Substitutions in a minibinder against an SRPBCC family protein

The target was an SRPBCC family protein from Actinomycetes: MYRMVQRISARGRTDAPPSVVYALLRDGASWPRWSPLGSFTLLKEASDGDEGLGALRQFRTGRTTSCEEVVELVPDRRFSYALKSGLPLRGYRADVDLTALPEAEGGGTEIHWHSTFRPKVPGTGWFFRRVLGRFLVRMVDGLVAYTAGKREAEDHAQ

The starting binder was: NEKEFEREKLKPLAADFLEVFSELLQEVINMAKAGKDRDEVLKKARRLLFGASQFYRAVLPPQ

Predicted starting complex, target first:
Amino acid sequence: MYRMVQRISARGRTDAPPSVVYALLRDGASWPRWSPLGSFTLLKEASDGDEGLGALRQFRTGRTTSCEEVVELVPDRRFSYALKSGLPLRGYRADVDLTALPEAEGGGTEIHWHSTFRPKVPGTGWFFRRVLGRFLVRMVDGLVAYTAGKREAEDHAQ
Amino acid sequence: NEKEFEREKLKPLAADFLEVFSELLQEVINMAKAGKDRDEVLKKARRLLFGASQFYRAVLPPQ
Repeated sequence: MYRMVQRISARGRTDAPPSVVYALLRDGASWPRWSPLGSFTLLKEASDGDEGLGALRQFRTGRTTSCEEVVELVPDRRFSYALKSGLPLRGYRADVDLTALPEAEGGGTEIHWHSTFRPKVPGTGWFFRRVLGRFLVRMVDGLVAYTAGKREAEDHAQ
Repeated sequence: NEKEFEREKLKPLAADFLEVFSELLQEVINMAKAGKDRDEVLKKARRLLFGASQFYRAVLPPQ
């Protein structure tokens, strides 16, 4: 049975530099503090470090357990992961792209979080696209809100 | 409290689920009111139920 690829996307802007945002994405233990995801467990370390390429990261949100693999890293520019389990989906991949904003305009980062997937059950893709699209907005908004405090702390250091 | 923290995480997700389900159910109802083909209306209703059931089982399993 043929299943249509679904695409979801969310964008946001923070005053924090890309390195701060990237570090938080790389730090799975931080995600519960700024996202709807729950308790974090590192199931498997990457060969080159804790949460590098190939790391398996688990999040428990209520009774739901999701496991994701880190599949692409470009320092301060891209963090990508693939969902291995947790939802009835196939081929779920998320890419989080970070674009530095000019210092002359106050600096900061534009975040573009976008994902593709197919439904496991034929014909349910439009339902999951709608629900997960809202979830992605919550992810981005949470990250923006969390990093805004870091910019203000840097402003007060002087 | 870990259980209370996890419950607070689920509330916005449950709200999103309910809102999406309601919107899509209304779309099916509108198709029926507009006199769309009965088999197509039923097909869409069944797919809505399948998607909602799959999400519920994955995220909001009963105790």

Every structure and binding effect below was a computational prediction, and none was measured.

In round 1, our model estimated that Q63N did not change binding. This residue ended the binder's C-terminal loop, and neither glutamine nor the shorter asparagine held a steady contact with the target. The starting design stayed as the reference, meaning the best design so far.

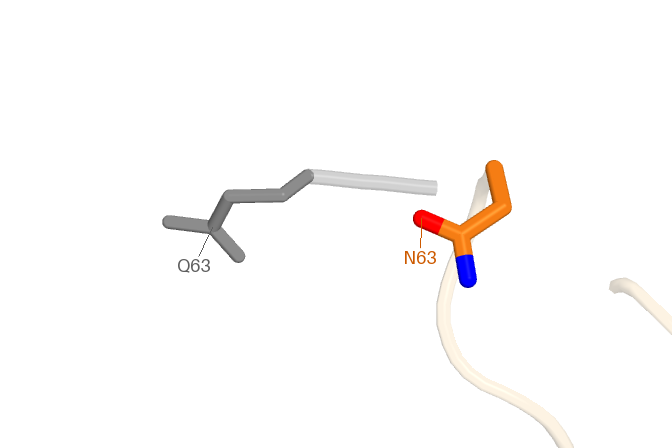
Q63N, with the old side chain gray and the new one orange; target residues, otherwise blue, are too distant to appear. Only one of the repeated predictions is pictured each time, with dashes for its possible hydrogen bonds; the text counts only contacts that most of the models share.

For round 2, my guess was that K9T/L10M left binding unchanged, and the pair was dropped. In binder helix 1, K9 had hydrogen-bonded to the backbone of target P32, S35 and L37, while L10 had rested against target G62. Threonine only grazed G62, and methionine found no steady partner. The contacts did not explain why these losses were tolerated.

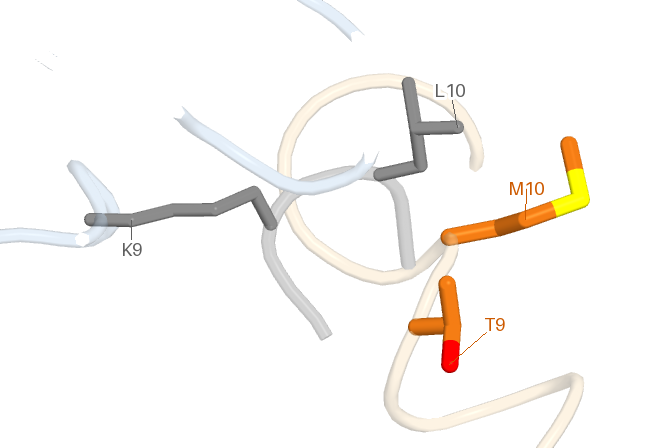
K9T/L10M, with the old binder overlaid on the new pose and no target residue near enough to draw.

In round 3, the binding call for L24V/A52M was a predicted loss. Binder L24, in helix 1, and A52, in helix 2, had both sat against target F127. Valine kept target W126 but exchanged F127 for R130, and methionine only brushed F127. Poorer packing around that ring may have been the cost.

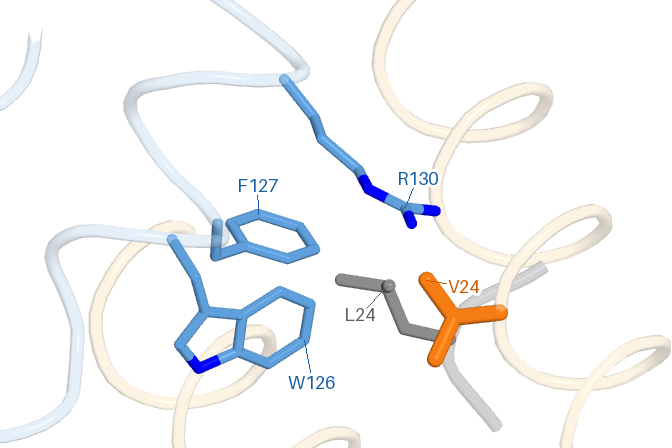
L24V with target W126, F127 and R130.

Once E6Q was made in round 4, the modelled interaction was greatly strengthened, and this became the reference. The helix 1 glutamate had hardly reached target R60 and G62. Glutamine hydrogen-bonded to both of their backbones and to target S39, and lay against T61. An amide can donate hydrogen bonds where a carboxylate can only accept them, which probably suited the backbone carbonyls here.

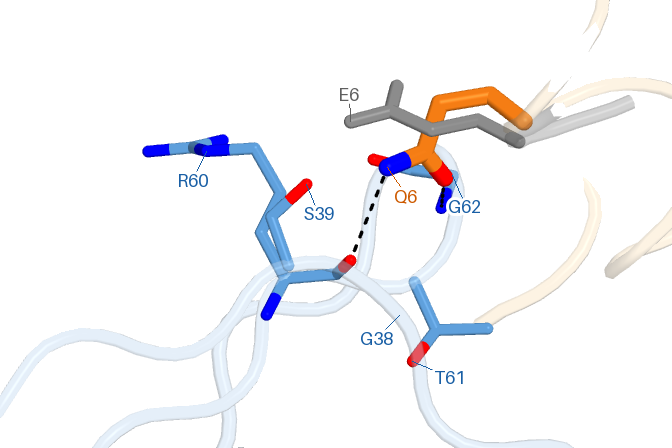
E6Q with target G38, S39, R60, T61 and G62.

In round 5, the L24I/E27P form was predicted to perform on a par with the reference and was not kept. Isoleucine still touched target W126 and F127, while proline removed a salt bridge from helix 1 to target R130. New contacts elsewhere, including binder F50 with target V121 and T124, may have compensated.

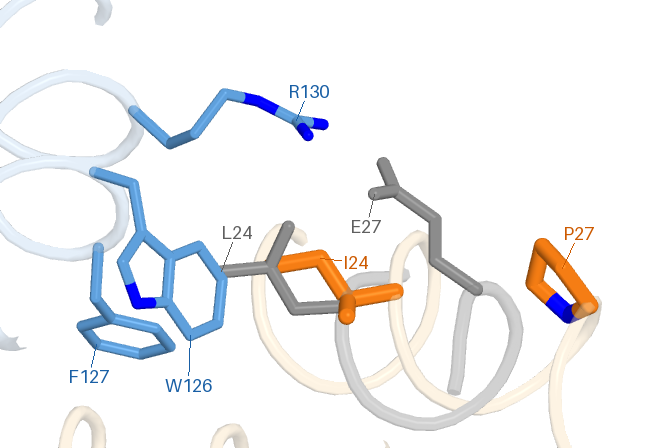
L24I/E27P with target W126, F127 and R130.

Our model estimated that P12V/R47Y, in round 6, made no real difference, so the reference stood. Binder P12 had only skimmed target R138, and valine made no lasting contact. In helix 2, tyrosine leaned on target G123 just as arginine had, so the ring apparently added little.

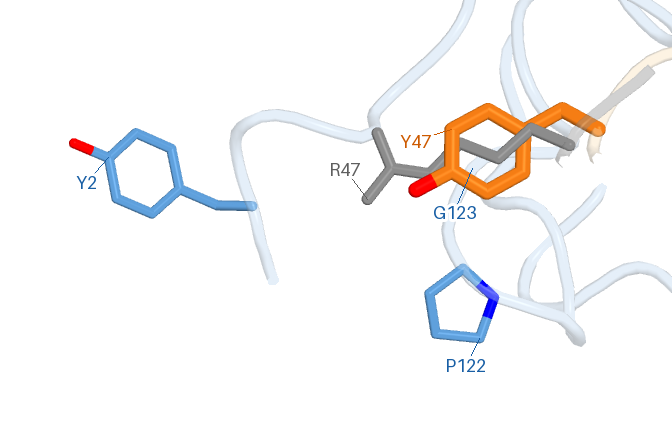
R47Y with target Y2, P122 and G123.

In round 7, K9V/K44V was expected to weaken binding severely. Binder V9 touched target G62 but could not replace lysine's hydrogen bonds to the target backbone, and V44, in helix 2, lost the contact with target W126. The pose shifted, and binder E2 and Q6 both let go of target S39. Either substitution could have contributed.

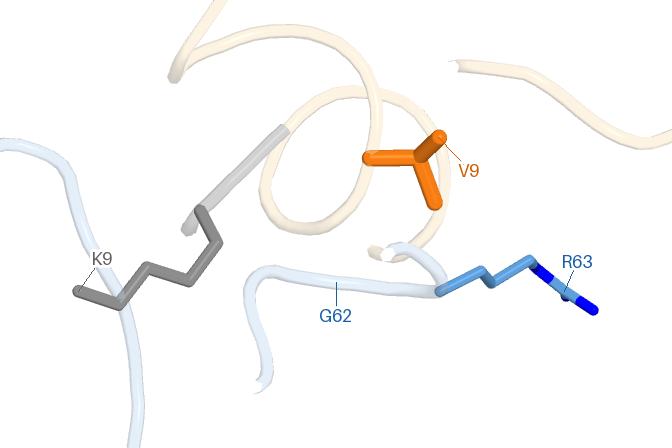
K9V with target G62 and R63, the old binder overlaid on the new pose.

The computed call for K9Y/D16L in round 8 was a large loss. Tyrosine made no steady contact where lysine had gripped the target loop. Further along helix 1, leucine lay against target R134, F135 and R138 but gave up aspartate's salt bridge to R138. The added nonpolar contact seemed a poor exchange for those polar interactions.

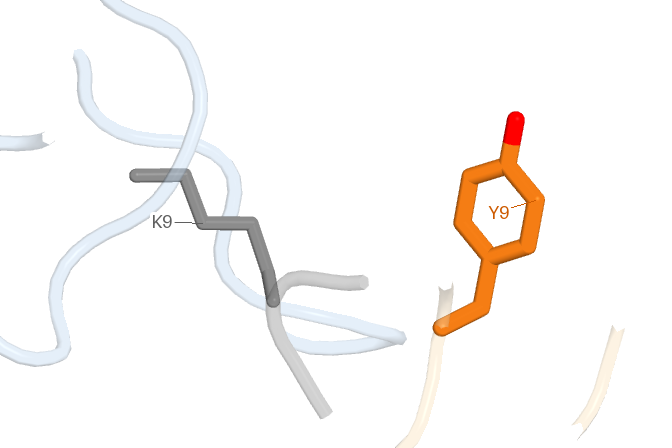
K9Y, with the old binder overlaid on the new pose and no target residue within drawing range.

With L24W/R47F in round 9, the predicted interaction was badly undermined. Binder L24 had spanned target W126, F127 and R130, whereas tryptophan reached only W126, and binder K44 and L48 lost their hold on that residue. Phenylalanine retained the contact with target G123. I suspected crowding by the indole, although it was not tested alone.

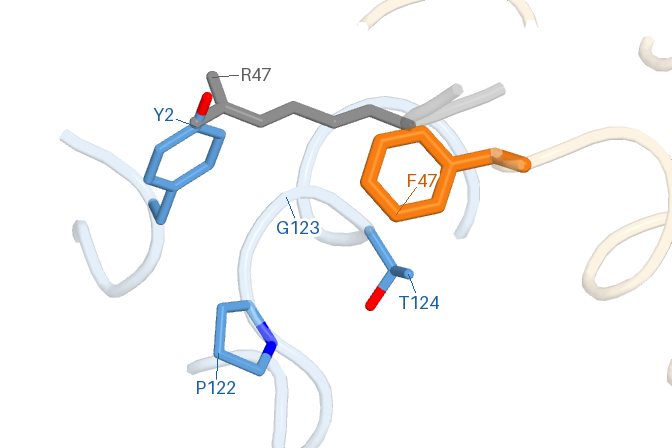
R47F with target Y2, P122, G123 and T124.

In round 10, the P61K form was modelled as level with the reference and was set aside. Proline in the binder's terminal loop had rested on target R63. Lysine brought a positive charge near that arginine, but its flexibility may have limited the repulsion.

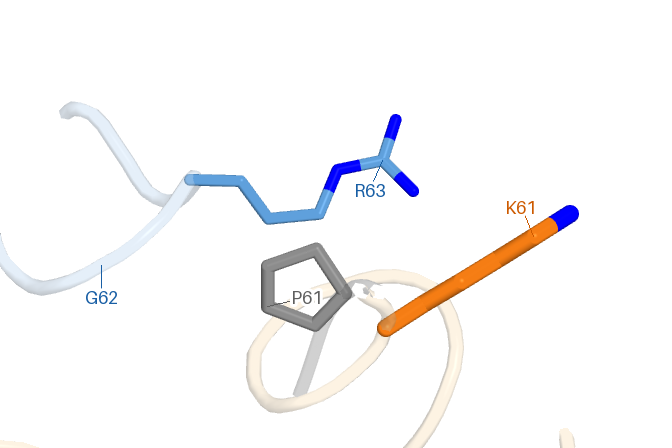
P61K with target G62 and R63.

For round 11, our model estimated that E27Q/V59L did not alter binding, and the reference remained. Binder position 27 swapped its salt bridge with target R130 for a hydrogen bond to W126. At the end of helix 2, leucine lost valine's faint contacts with target T61, R63, T64 and L87. Gains and losses apparently balanced.

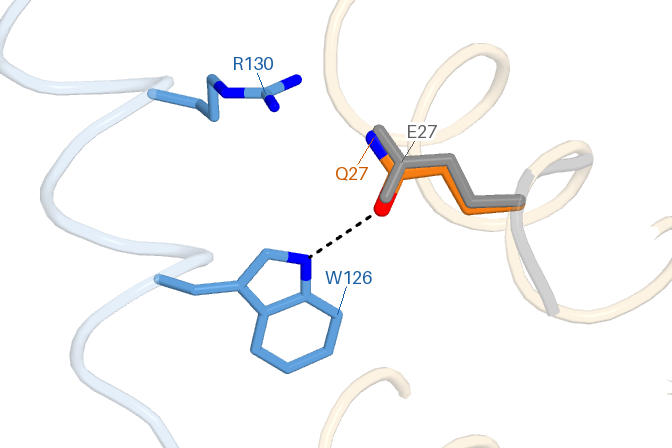
E27Q with target W126 and R130.

In round 12, my guess from the prediction was that L13I/F50I strengthened binding, and it became the reference. In helix 1, I13 kept target F135 and added P36. In helix 2, F50 had scarcely met target T124, while I50 settled against both V121 and T124. These branched side chains plausibly fitted the largely nonpolar patches better, but the credit could not be divided.

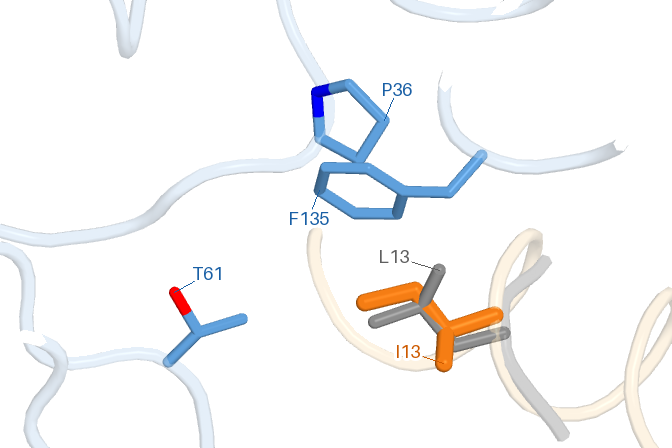
L13I with target P36, T61 and F135.

The binding call for F5Q/I13M in round 13 was a predicted loss. Methionine preserved the contacts with target P36 and F135, but glutamine lost the one between binder F5 and target G38. Neighbouring binder Q6 also lost its hydrogen bonds. The ring may have steadied this end of helix 1, though methionine could also have played a part.

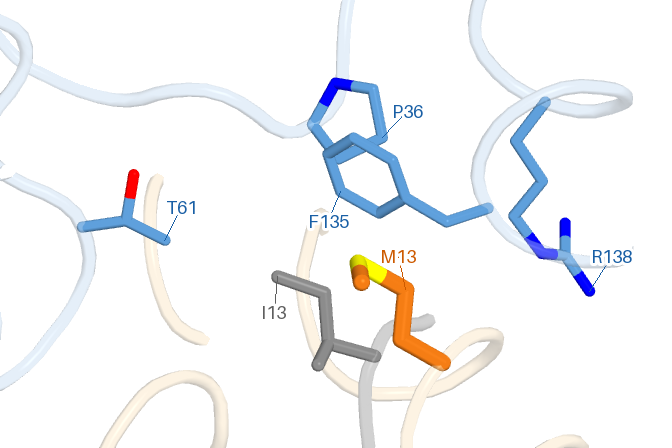
I13M with target P36, T61, F135 and R138.

Once K9F/F17V was made in round 14, the modelled interaction was much weaker. Binder F9 merely grazed target P36 and offered no side-chain donor for the loop backbone. In mid-helix 1, the smaller V17 lost target F127 and only brushed V131. A polar anchor and an aromatic contact went together, so both may have mattered.

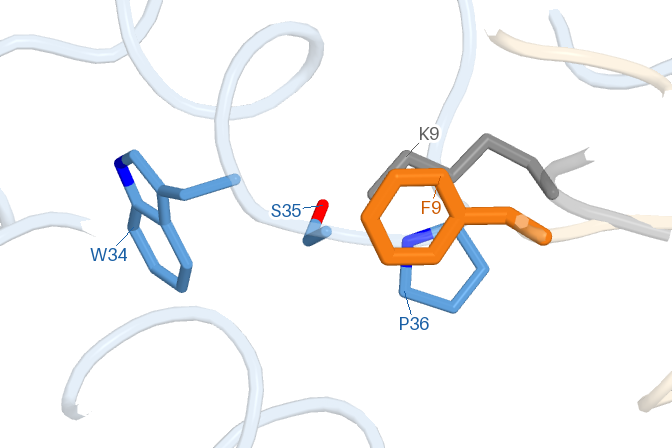
K9F with target W34, S35 and P36, the old binder overlaid on the new pose.

In round 15, the E23Q form was predicted to match the reference and was not carried forward. Neutralizing this helix 1 residue removed a salt bridge to target R134 and left a glancing contact with R130. Binder E19 also paired with R134, which perhaps made the bridge dispensable.

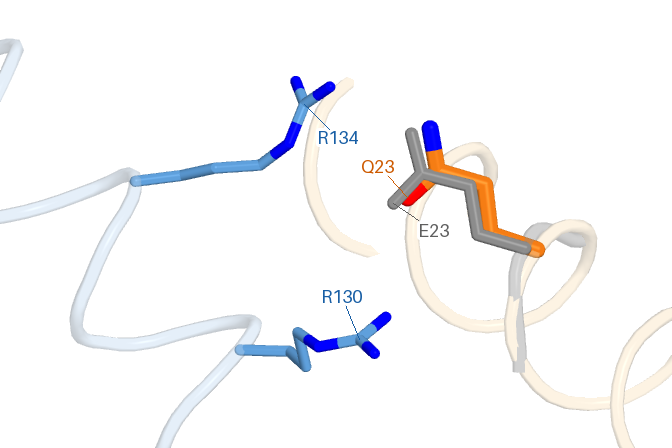
E23Q with target R130 and R134.

Our model estimated that L24D/R47N left binding about the same in round 16, so the reference held. Aspartate lost target F127 but kept W126 and formed a salt bridge to R130, as binder E27 lost its own. Asparagine stayed against target G123 without arginine's hydrogen bond to the P122 backbone. Rearranged charge pairing may have offset the lost packing.

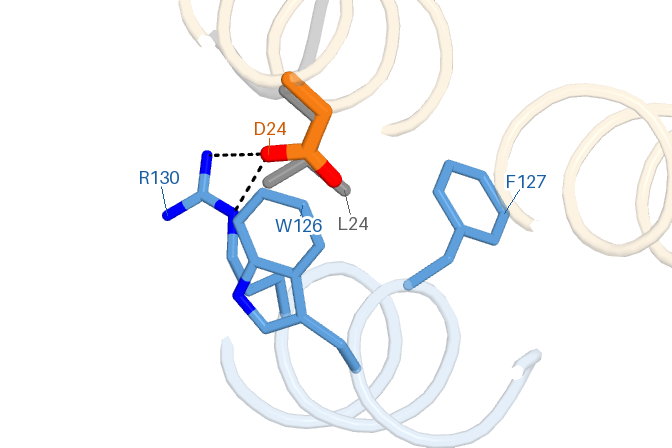
L24D with target W126, F127 and R130.

In round 17, V20W/Q63E was expected to weaken binding greatly. Binder V20, in helix 1, had nestled among target F127, R130, V131 and R134. Tryptophan lay toward F135 instead of F127 and R130, and binder F17 also lost F127. Position 63 gave up only a marginal contact with target R63, so excess bulk at 20 seemed the likelier cause.

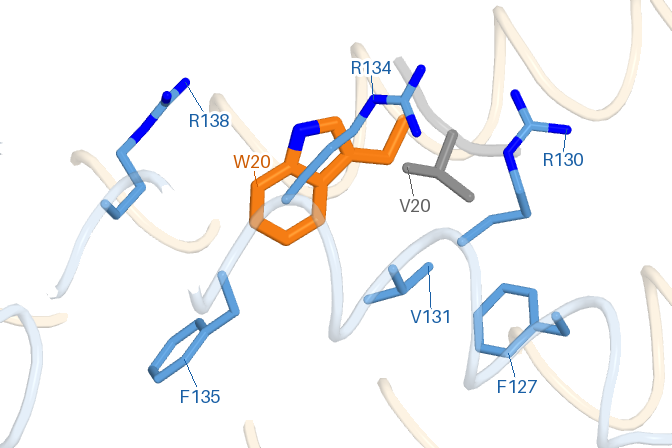
V20W with target F127, R130, V131, R134, F135 and R138.

The computed call for R47N/P61K in round 18 was a gain, making it the reference. N47 stayed on target G123 and K61 on target R63, each position shedding a hydrogen bond, while binder Q6 regained target T61. These contacts did not clearly explain the improvement. Each substitution had appeared in a neutral round, so the benefit may have depended on context.

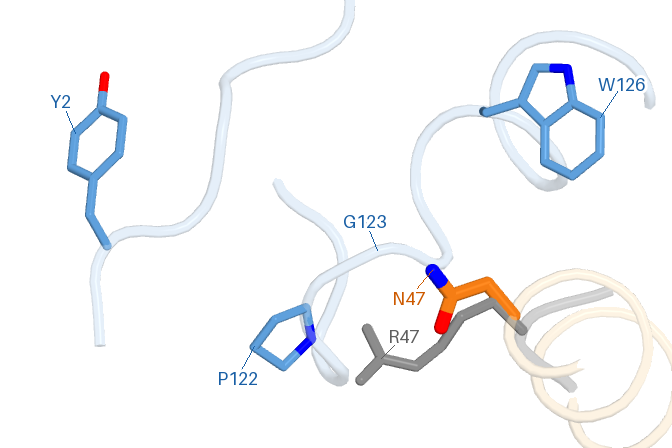
R47N with target Y2, P122, G123 and W126.

With E23Q/L24P in round 19, the predicted interaction was severely undermined. Q23 again lost the salt bridge to target R134, and binder positions 20 and 24 both lost target F127. Since E23Q alone had been neutral on the previous reference, proline was the likelier cause, perhaps by distorting this stretch of helix 1.

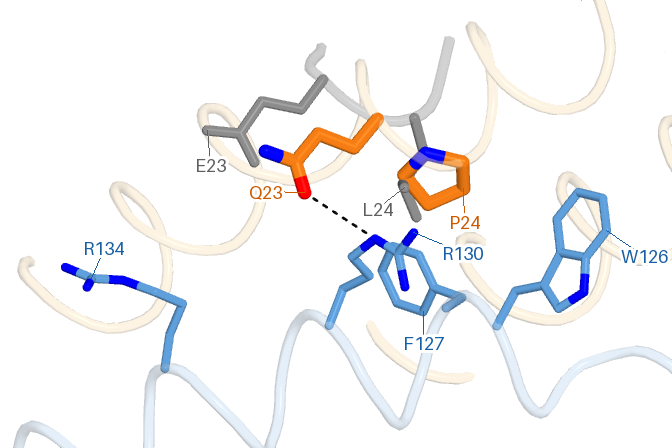
E23Q/L24P with target W126, F127, R130 and R134.

The best design came from round 18, carried E6Q/L13I/R47N/F50I/P61K, and was predicted to bind far better than the start, with a confidently modelled interface: NEKEFQREKLKPIAADFLEVFSELLQEVINMAKAGKDRDEVLKKARNLLIGASQFYRAVLKPQ

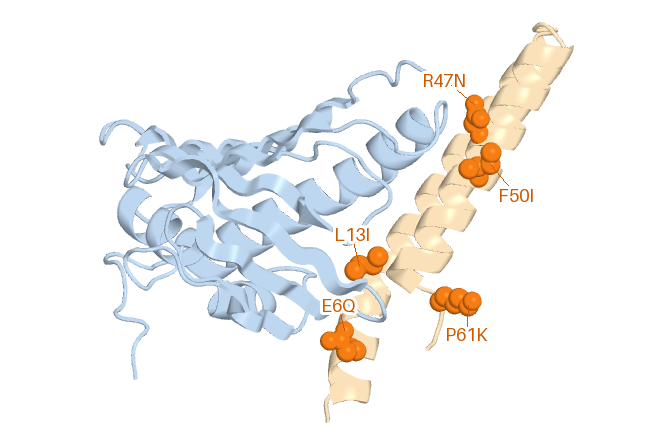
The final complex, with the target pale blue, the binder pale orange and side chains that differ from the start as orange spheres.

Overall, the predictions favored hydrogen-bond donors early in binder helix 1, facing the target's backbone. Glutamine at 6 was the only substitution to give a gain alone. Lysine at 9 held the backbone of target P32, S35 and L37, and pairs placing valine, tyrosine or phenylalanine there fared far worse, although threonine was tolerated in a pair before Q6 was present. Keeping binder F5 against target G38 also looked preferable.

Along the target helix from W126 to R138, the predictions favored a snug nonpolar surface: a small branched residue at binder 20, aromatic F17 and medium-sized L24, joined by L48, A52 and F55 from helix 2. Binder D16, E19, E23 and E27 paired with the target arginines alongside, though the charges at 23 and 27 appeared dispensable. Isoleucines at 13 and 50 were favored together, as were N47 and K61.

The modelled losses argued against tryptophan at binder 20 or 24, proline at 24, and the L24V/A52M combination, with the caution that all came from paired substitutions. Each reduced contact with target F127, although such a loss was sometimes tolerated, as when aspartate at binder 24 gained a salt bridge in return.